The target is a barstar (barnase inhibitor) domain-containing protein from Actinomycetes.

Target sequence, which may be one domain of the protein: MPAWLSVALWSREYQRQGRPDAPAGQVFALGGQHIVDRDTFYCAIGEAINGPGGYFGWNLDALDDCLRGGWGATTPFTLHWDFSAEARTRLAELVPAGDRELALFDLLLEIFEERGVSVILR

Starting nanobody, numbered sequentially along the chain: EVQLVESGGGLVQPGGSLRLSCAASGFTLSKYGMSWVRQAPGKGLEWIGRILRRQWIKYNPSLQSLVTISRDNSKNTLYLQMNSLRAEDTATYYCARDIKGKYSYDYWGQGTTVTVSS

A model of the two together, with the target as the first chain:
Amino acid sequence: MPAWLSVALWSREYQRQGRPDAPAGQVFALGGQHIVDRDTFYCAIGEAINGPGGYFGWNLDALDDCLRGGWGATTPFTLHWDFSAEARTRLAELVPAGDRELALFDLLLEIFEERGVSVILR
Amino acid sequence: EVQLVESGGGLVQPGGSLRLSCAASGFTLSKYGMSWVRQAPGKGLEWIGRILRRQWIKYNPSLQSLVTISRDNSKNTLYLQMNSLRAEDTATYYCARDIKGKYSYDYWGQGTTVTVSS
């Protein structure tokens, strides 16, 4: 069984929760004005995709899992990140990446890009 | 021509450790996401983990305490360190190149077989 089929089957298990995702090609607005740390980022992305109180991950692993599908959105999609310059300065926390460290903001952008999310910084 | 060649498999006793290698040619390894996947005899494929271009690593939660993925850019080689091996870790281990924006792979190695047996 090829690896891509196992990954697709794993995604199918998450989708069994019975709620359809928004179709691919959507545009979501991420309001960055209240993002001051990692926790507020996860609140903001959850609200952007799933509405007030919505969930779309609470850490990097969970965010990457949510981007696989079954959590409210279908990749590819576009994310308009408002106030992103402020968010960049506030998400400067260093996160381990192999033998080096990356700012959380930059790693979030890489994860989005690798999963087919076009991020527009405003 | 893109090629991936896994090596380092073999027979190992339970509780042992093993490091697998994946030598890449025909492309620069650090410019792509890469995954390790395994297949036990008679079973489906099981994703082990992946490494992004900037070396952020995500593991299968059920395996994350047992495995470590690393990359040596100077040798264009990906590694899988496995510890505390058990009989159920007997499998053919593959490295694969991730397709950006998808949950699939465009190139695979031939695999290297690990047998955990007393």
């Amino acid at each position: 069984m090829p690896a891509w089929l196992s990954v697709a089957l794993w995604s199918r298990e998450y989708q069994r929760q019975g709620r359809p995702d928004a179709p691919a090609g959507q545009v979501f607005a991420l309001g960055g004005q209240h993002i001051v740390d990692r926790d507020t980022f996860y609140c903001a992305i959850g609200e952007a995709i799933n509405g007030p109180g919505g969930y779309f991950g609470w850490n990097l692993d969970a965010l990457d899992d949510c981007l696989r599908g079954g959590w409210g959105a279908t990749t590819p999609f576009t994310l308009h990140w408002d106030f992103s310059a402020e968010a960049r300065t506030r998400l400067a926390e260093l996160v381990p990446a192999g033998d080096r460290e990356l700012a959380l903001f930059d790693l979030l952008l890489e994860i989005f890009e690798e999963r087919g999310v076009s991020v527009i910084l405003r | 021509e893109v090629q991936l060649v896994e090596s380092g498999g073999g027979l190992v006793q339970p509780g042992g450790s093993l490091r697998l290698s994946c030598a890449a040619s025909g492309f620069t390894l650090s410019k792509y996401g890469m995954s390790w996947v395994r297949q036990a005899p008679g079973k489906g494929l099981e994703w082990i983990g992946r490494i992004l271009r900037r070396q952020w690593i995500k593991y299968n939660p059920s395996l994350q305490s047992l495995v470590t993925i690393s990359r040596d850019n100077s040798k264009n080689t990906l590694y899988l360190q496995m510890n505390s091996l058990r009989a159920e870790d007997t499998a053919t281990y593959y490295c694969a190149r991730d397709i950006k924006g998808k949950y699939s792979y465009d190139y695979w190695g031939q695999g290297t077989t690990v047998t955990v047996s007393s």

All structures and statements about binding here come from computation, and none from experiment.

The first mutant changes the nanobody's glutamine 55 to methionine, lysine 58 to tyrosine and tyrosine 105 to isoleucine, and is predicted to bind much more weakly. In CDR2, Gln55 hydrogen-bonds to target Gly98 and Asp99, and Lys58 forms salt bridges with target Asp64 and Asp65, while Tyr105 in CDR3 has no steady partner. The mutant cannot be placed reliably, perhaps because it lacks the lysine's charge. The starting design remains the template, the best design so far on which each mutant is built.

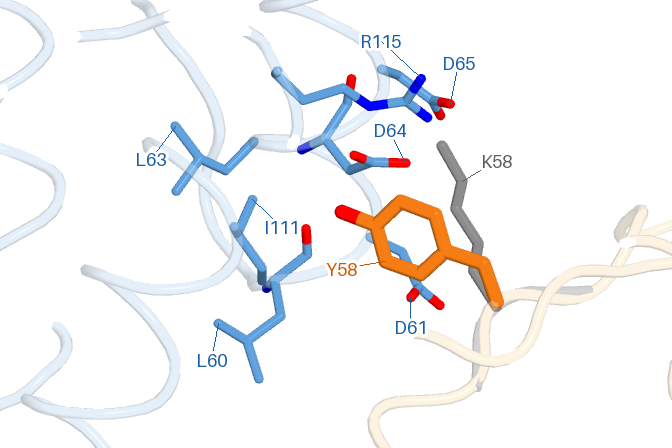
Lysine 58 to tyrosine, laid onto the template's pose near target Asp61, Asp64 and Asp65, with the old side chain gray, the new one orange and target residues blue. Throughout, dashed lines are the polar contacts of just the one model drawn; some don't hold up in repeat predictions, and the text doesn't count them.

Tryptophan 56 to tyrosine with tyrosine 103 to aspartate is predicted to destabilize the complex. The binder's Trp56 lies against target Leu60, Asp61, Asp64, Leu107 and Ile111, a partly hydrophobic patch that a smaller ring may cover less well. Its Tyr103 rests on target Arg68 and Arg115 and hydrogen-bonds to the backbone of Leu67 and Arg68. No dependable pose emerges, and the two effects cannot be separated.

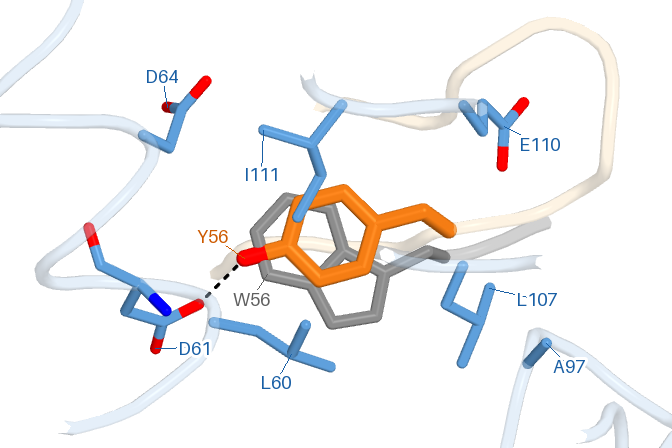
Tryptophan 56 to tyrosine, with target Leu60, Asp64, Leu107 and Ile111.

With serine 104 to phenylalanine, the nanobody is less likely to bind, by the model. This CDR3 serine makes no lasting contact with the target, and the mutant's placement is uncertain, so the contacts do not explain the loss.

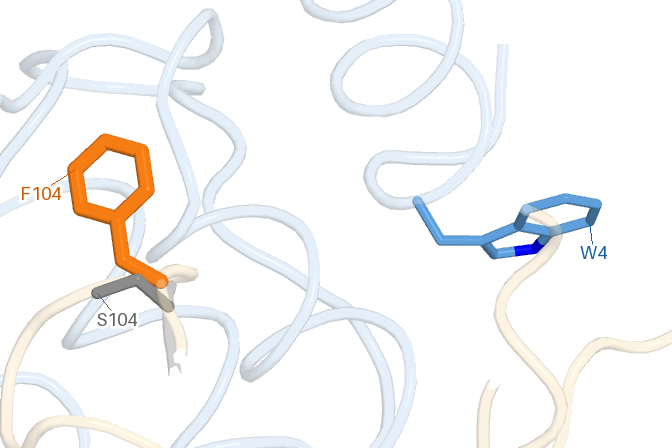
Serine 104 to phenylalanine, with target Trp4.

Combining glycine 101 to serine, tyrosine 103 to valine and serine 104 to threonine is predicted to destabilize the complex greatly. The template's Gly101 forms a backbone-to-backbone hydrogen bond with target Glu114, which may require a loop shape that suits glycine. Valine also lacks the reach and hydroxyl that Tyr103 uses around target Arg68. Either could contribute, but the model settles on no arrangement that would show which.

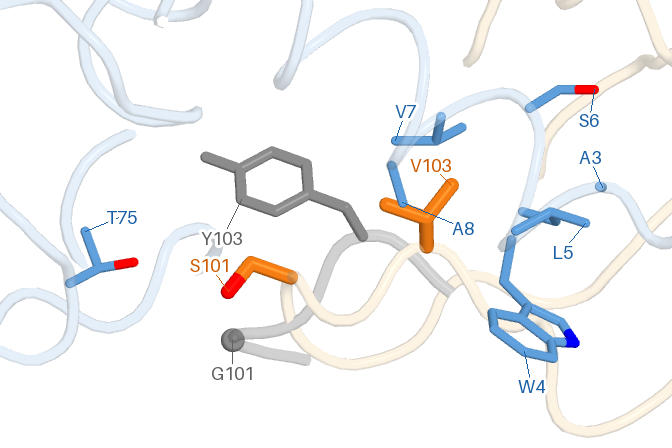
Tyrosine 103 to valine and glycine 101 to serine, laid onto the template's pose, with target Ala3 to Ala8 and Thr75.

Leucine 52 to histidine gives a mutant predicted to bind far more weakly. In CDR2, Leu52 fits against Glu110, Ile111 and Glu114 of a target helix, whereas the histidine mutant has no clear position. Despite its acids, this spot probably favors an aliphatic partner, since isoleucine and the carbon stems of glutamates offer a nonpolar surface.

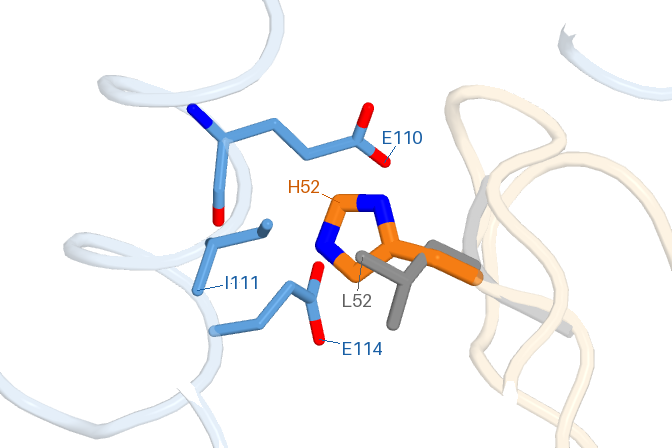
Leucine 52 to histidine, overlaid on the template's pose beside target Glu110, Ile111 and Glu114.

Arginine 54 to leucine is predicted to stabilize the complex. Both side chains lie against target Leu102 and Glu110, and the binder's backbone here keeps its hydrogen bond to Glu110. Elsewhere, binder Tyr103 gains a hydrogen bond to target Arg115. The arginine forms no salt bridge, so leucine plausibly supplies the same packing without the cost of partly burying a charge. This mutant becomes the template.

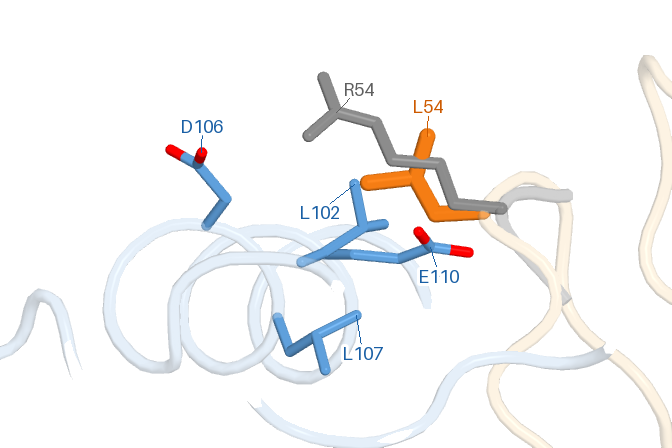
Arginine 54 to leucine, with target Leu102, Asp106, Leu107 and Glu110.

Leucine 54 to isoleucine, paired with tyrosine 103 to glycine, makes binding less likely, by the model. Isoleucine branches closer to the backbone and may fit differently against target Leu102 and Glu110. Glycine removes the whole side chain that meets target Arg68 and Arg115. That is the larger chemical change, although without a trustworthy pose or separate mutants neither can be singled out.

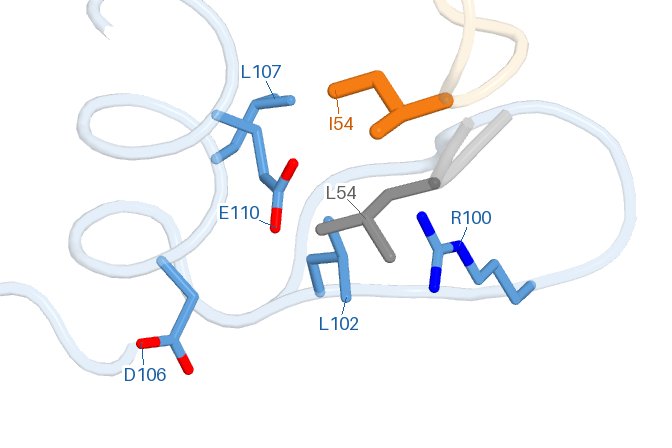
Leucine 54 to isoleucine, with target Arg100, Leu102 and Glu110.

On changing glycine 101 to glutamate, the nanobody is predicted to bind much more weakly. Gly101 brings the CDR3 backbone close enough to bond with that of target Glu114, and the mutant finds no stable placement. A side chain here may crowd the end of the target helix or strain the loop, and an acidic one could also repel Glu114.

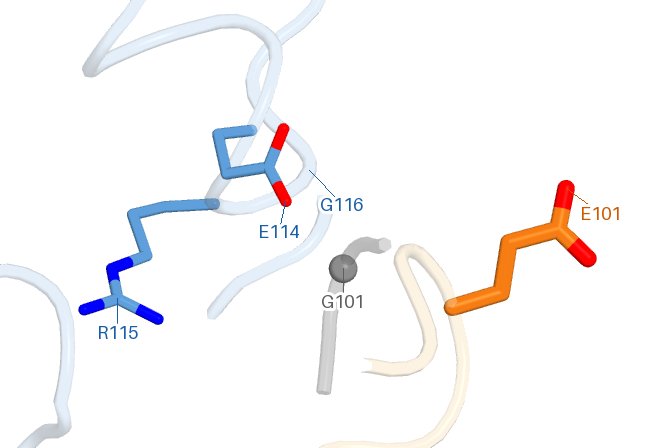
Glycine 101 to glutamate, laid onto the template's pose by target Glu114, Arg115 and Gly116.

A mutant carrying arginine 53 to phenylalanine, leucine 54 to valine and glycine 101 to arginine is far less likely to bind, by the model. All three template residues bond through their backbones, Arg53 and Leu54 to target Glu110 and Gly101 to target Glu114. The new contacts are unresolved. The result fits a need for glycine at 101 whatever the replacement's charge, though the CDR2 mutations may share the cost.

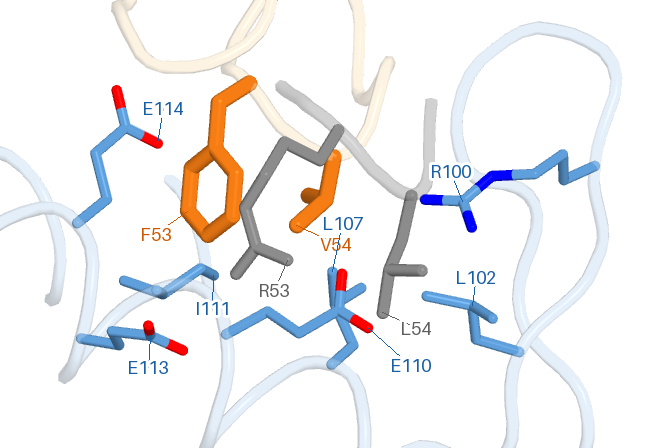
Leucine 54 to valine and arginine 53 to phenylalanine, with target Leu102, Glu110, Glu113 and Glu114.

Lysine 58 to tyrosine and tyrosine 103 to glutamate together are predicted to destabilize the complex severely. Tyrosine cannot replace the lysine's salt bridges to target Asp64 and Asp65. Glutamate could in principle pair with target Arg68 and Arg115, which Tyr103 touches, but the model yields no reliable structure in which to see this.

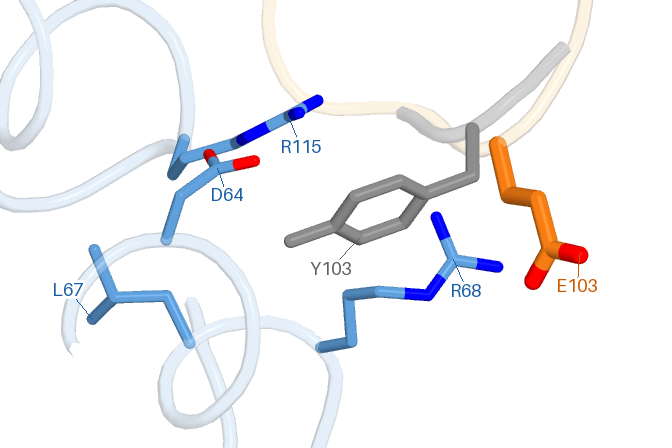
Tyrosine 103 to glutamate, overlaid on the template's pose near target Leu67, Arg68 and Arg115.

Lysine 58 to asparagine, on its own, is predicted to weaken binding sharply. The lysine lies along target Asp61 and Asp64 and pairs with Asp64 and Asp65. With the shorter, neutral asparagine, the nanobody has no well-defined pose. This mutant isolates position 58 and suggests that the acidic cluster needs a long, positive side chain, with polarity alone being insufficient.

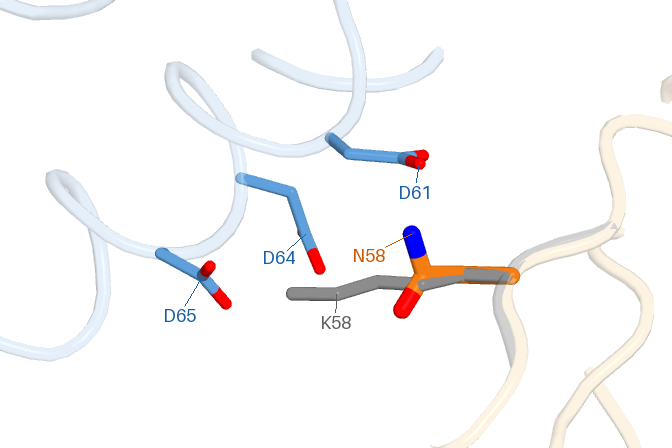
Lysine 58 to asparagine, laid onto the template's pose by target Asp61, Asp64 and Asp65.

With glycine 33 to tyrosine and leucine 52 to histidine, binding is much less likely, by the model. Gly33 in CDR1 only grazes target Glu114, while the binder's Leu52 sits against target Glu110 and Glu114. The mutant's geometry is uncertain. Histidine 52 is already costly alone, so the result says little about tyrosine 33 except that it brings no rescue.

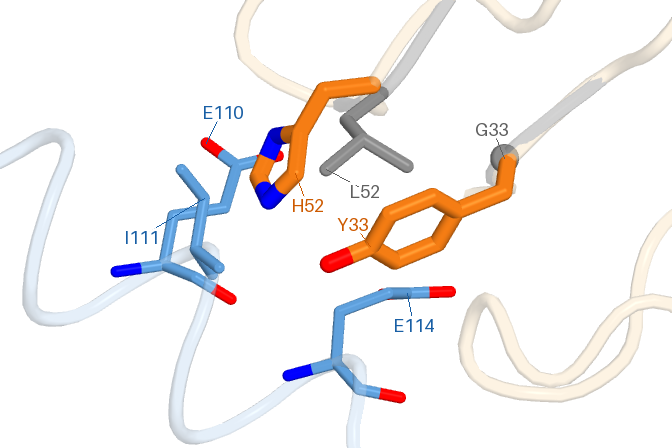
Leucine 52 to histidine and glycine 33 to tyrosine, overlaid on the template's pose with target Glu110, Ile111 and Glu114.

Lysine 58 to phenylalanine plus tyrosine 103 to methionine yields a nanobody predicted to bind far more weakly. These nonpolar side chains can reproduce neither the salt bridges to target Asp64 and Asp65 nor the hydrogen bonds around target Arg68 and Arg115. No convincing pose results, in keeping with the other mutants that give up Lys58.

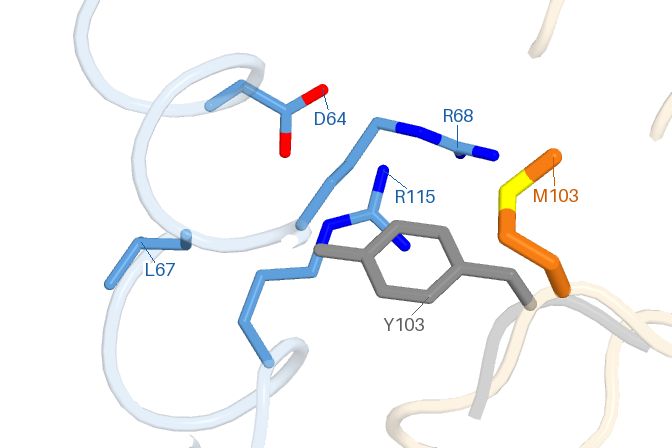
Tyrosine 103 to methionine, laid onto the template's pose near target Leu67, Arg68 and Arg115.

Glycine 33 to alanine with aspartate 98 to alanine is predicted to stabilize the complex greatly. Ala33 packs against target Glu114, which glycine only brushes, and Ala98 in CDR3 just reaches that residue, where aspartate has no steady contact. Binder Leu52 gains packing on target Ile111. Meanwhile, binder Arg50 loses both its salt bridge to target Asp64 and its like-charge approach to target Arg68, and binder Gln55 leaves target Ala97. Snugger packing on the helix may explain the gain, though neither mutation is tested alone. Both enter the template.

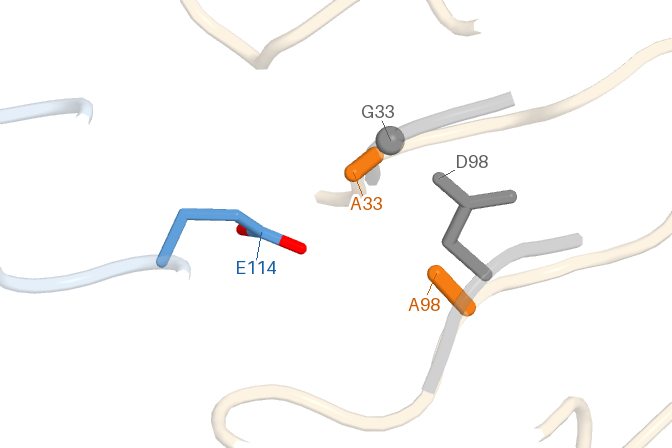
Glycine 33 to alanine and aspartate 98 to alanine, with target Glu114.

The mutant with glutamine 55 to glycine, alanine 98 to glutamate and tyrosine 103 to aspartate is predicted to bind more tightly. Asp103 trades the tyrosine's packing and hydrogen bonds for salt bridges with target Arg68 and Arg115. Gly55 keeps the backbone bond to target Gly98 but loses the bond to Asp99, and the binder's Glu98 has no steady partner. Binder Arg50 and Arg53 gain salt bridges to target Asp64 and Glu114, respectively. Against this, binder Ala33 loosens its packing, while Lys58 loses a bond to the backbone of target Asp61 and nears the like-charged target Arg115.

Better charge pairing is a plausible cause, and all three mutations pass into the template. Since Asp103 is accommodated here, its earlier loss alongside tyrosine 56 may reflect the missing tryptophan, although the backgrounds differ.

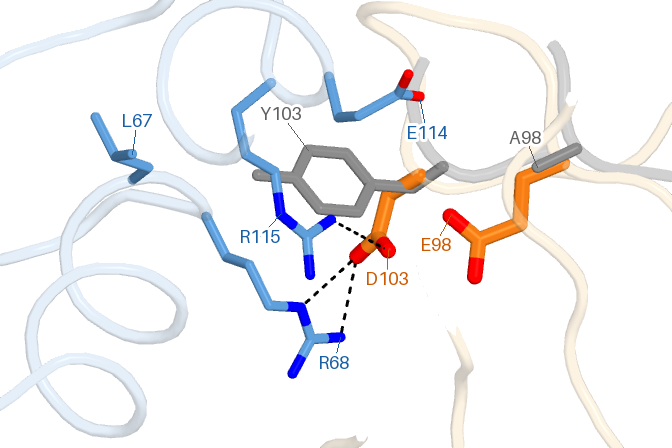
Tyrosine 103 to aspartate and alanine 98 to glutamate, with target Arg68, Glu114 and Arg115.

Alanine 33 to asparagine, leucine 54 to histidine and glycine 55 to leucine leave the nanobody far less likely to bind, by the model. The mutations add bulk near target Glu114, put a polar ring where leucine meets target Leu102, and restrict the backbone that bonds to target Gly98. Any of these could matter, and the model cannot place the mutant with confidence.

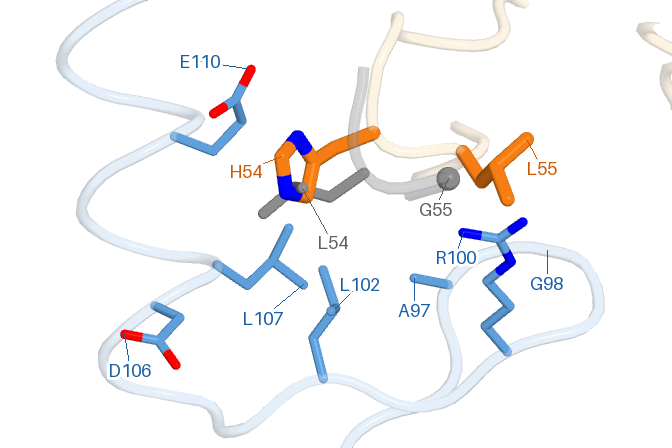
Leucine 54 to histidine and glycine 55 to leucine, with target Gly98, Arg100, Leu102 and Glu110.

Changing arginine 50 to tyrosine, arginine 53 to tyrosine and glycine 55 to tyrosine is predicted to destabilize the complex strongly. In the template, Arg50 pairs with target Asp64, Arg53 with target Glu110, Glu113 and Glu114, and Gly55 bonds to target Gly98. The mutant lacks a settled pose, probably in part because neutral rings cannot balance these acidic surfaces.

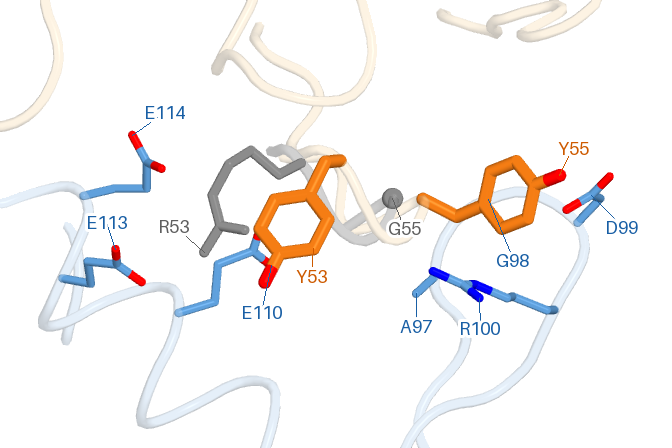
Arginine 53 to tyrosine and glycine 55 to tyrosine, laid onto the template's pose with target Gly98, Glu110, Glu113 and Glu114.

Glycine 55 to leucine with lysine 58 to aspartate gives much weaker predicted binding. Aspartate would face target Asp64 and Asp65, turning the lysine's attraction into likely repulsion, while leucine may disturb the backbone bond to target Gly98. No reliable structure is available to distinguish these effects.

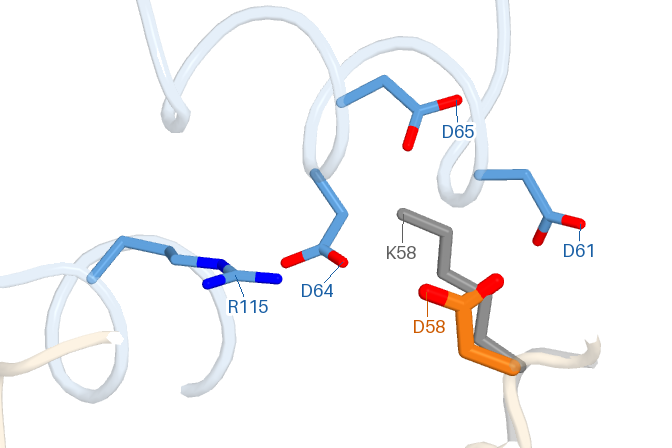
Lysine 58 to aspartate, overlaid on the template's pose near target Asp61, Asp64, Asp65 and Arg115.

Leucine 54 to tryptophan is predicted to destabilize the complex greatly. Leucine rests on target Leu102 and Glu110, with backbone bonds to Arg100 and Glu110. Tryptophan instead spreads over target Ala97, Leu107, Glu110, Ile111 and Glu114, bonding to Gly98 and Glu110, and the nanobody shifts. Binder Leu52 loses its packing on target Glu110 and Ile111, while binder Arg50 gains a salt bridge to target Asp65 but presses against the like-charged target Arg68. The large ring appears to win its contacts at the expense of the surrounding fit, and the template is unchanged.

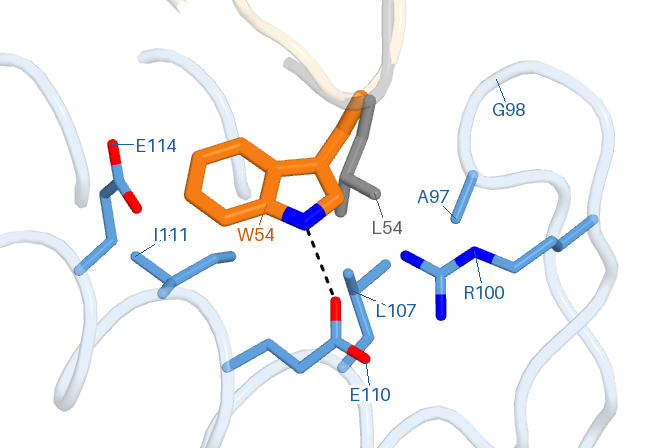
Leucine 54 to tryptophan, with the template laid onto the new pose near target Ala97, Leu107, Glu110, Ile111 and Glu114.

The best design overall carries Ala33, Leu54, Gly55, Glu98 and Asp103. It has a confidently modelled interface and is predicted to bind far more tightly than the starting nanobody.

Final sequence: EVQLVESGGGLVQPGGSLRLSCAASGFTLSKYAMSWVRQAPGKGLEWIGRILRLGWIKYNPSLQSLVTISRDNSKNTLYLQMNSLRAEDTATYYCAREIKGKDSYDYWGQGTTVTVSS

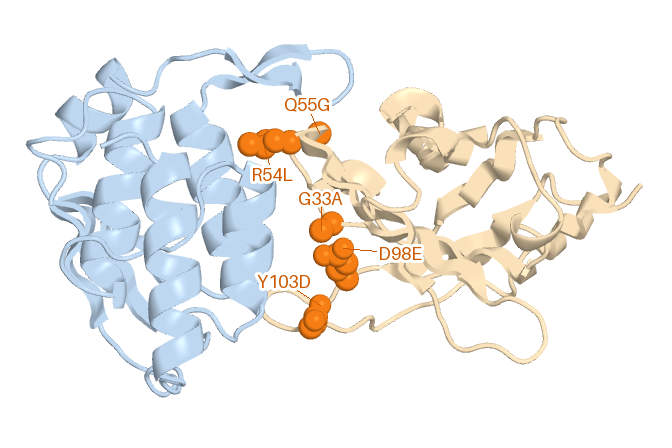
The whole final complex, with the target pale blue, the binder pale orange and the side chains that differ from the start as orange spheres.

Against this target, the predictions favor a CDR2 that combines nonpolar packing with positive charge. The binder's Leu52 and Trp56 cover the helical surface around target Ile111, and a medium-sized hydrophobic residue, Leu54, meets target Leu102. Binder Lys58 and Arg50 face the target's aspartates, while Arg53 and CDR3's Lys100 face its glutamates. Glycines at binder positions 55 and 101 make backbone hydrogen bonds. Aspartate at 103, opposite target Arg68 and Arg115, and alanine at 33 are also favored, although, like Gly55, only on the evidence of combined mutations.

The predictions argue most clearly against removing the positive charge at binder position 58, placing histidine at 52, enlarging 54 to tryptophan or giving 101 a side chain. Phenylalanine at 104 is also disfavored, and bulky replacements at 55 appear only in mutants predicted to bind more weakly.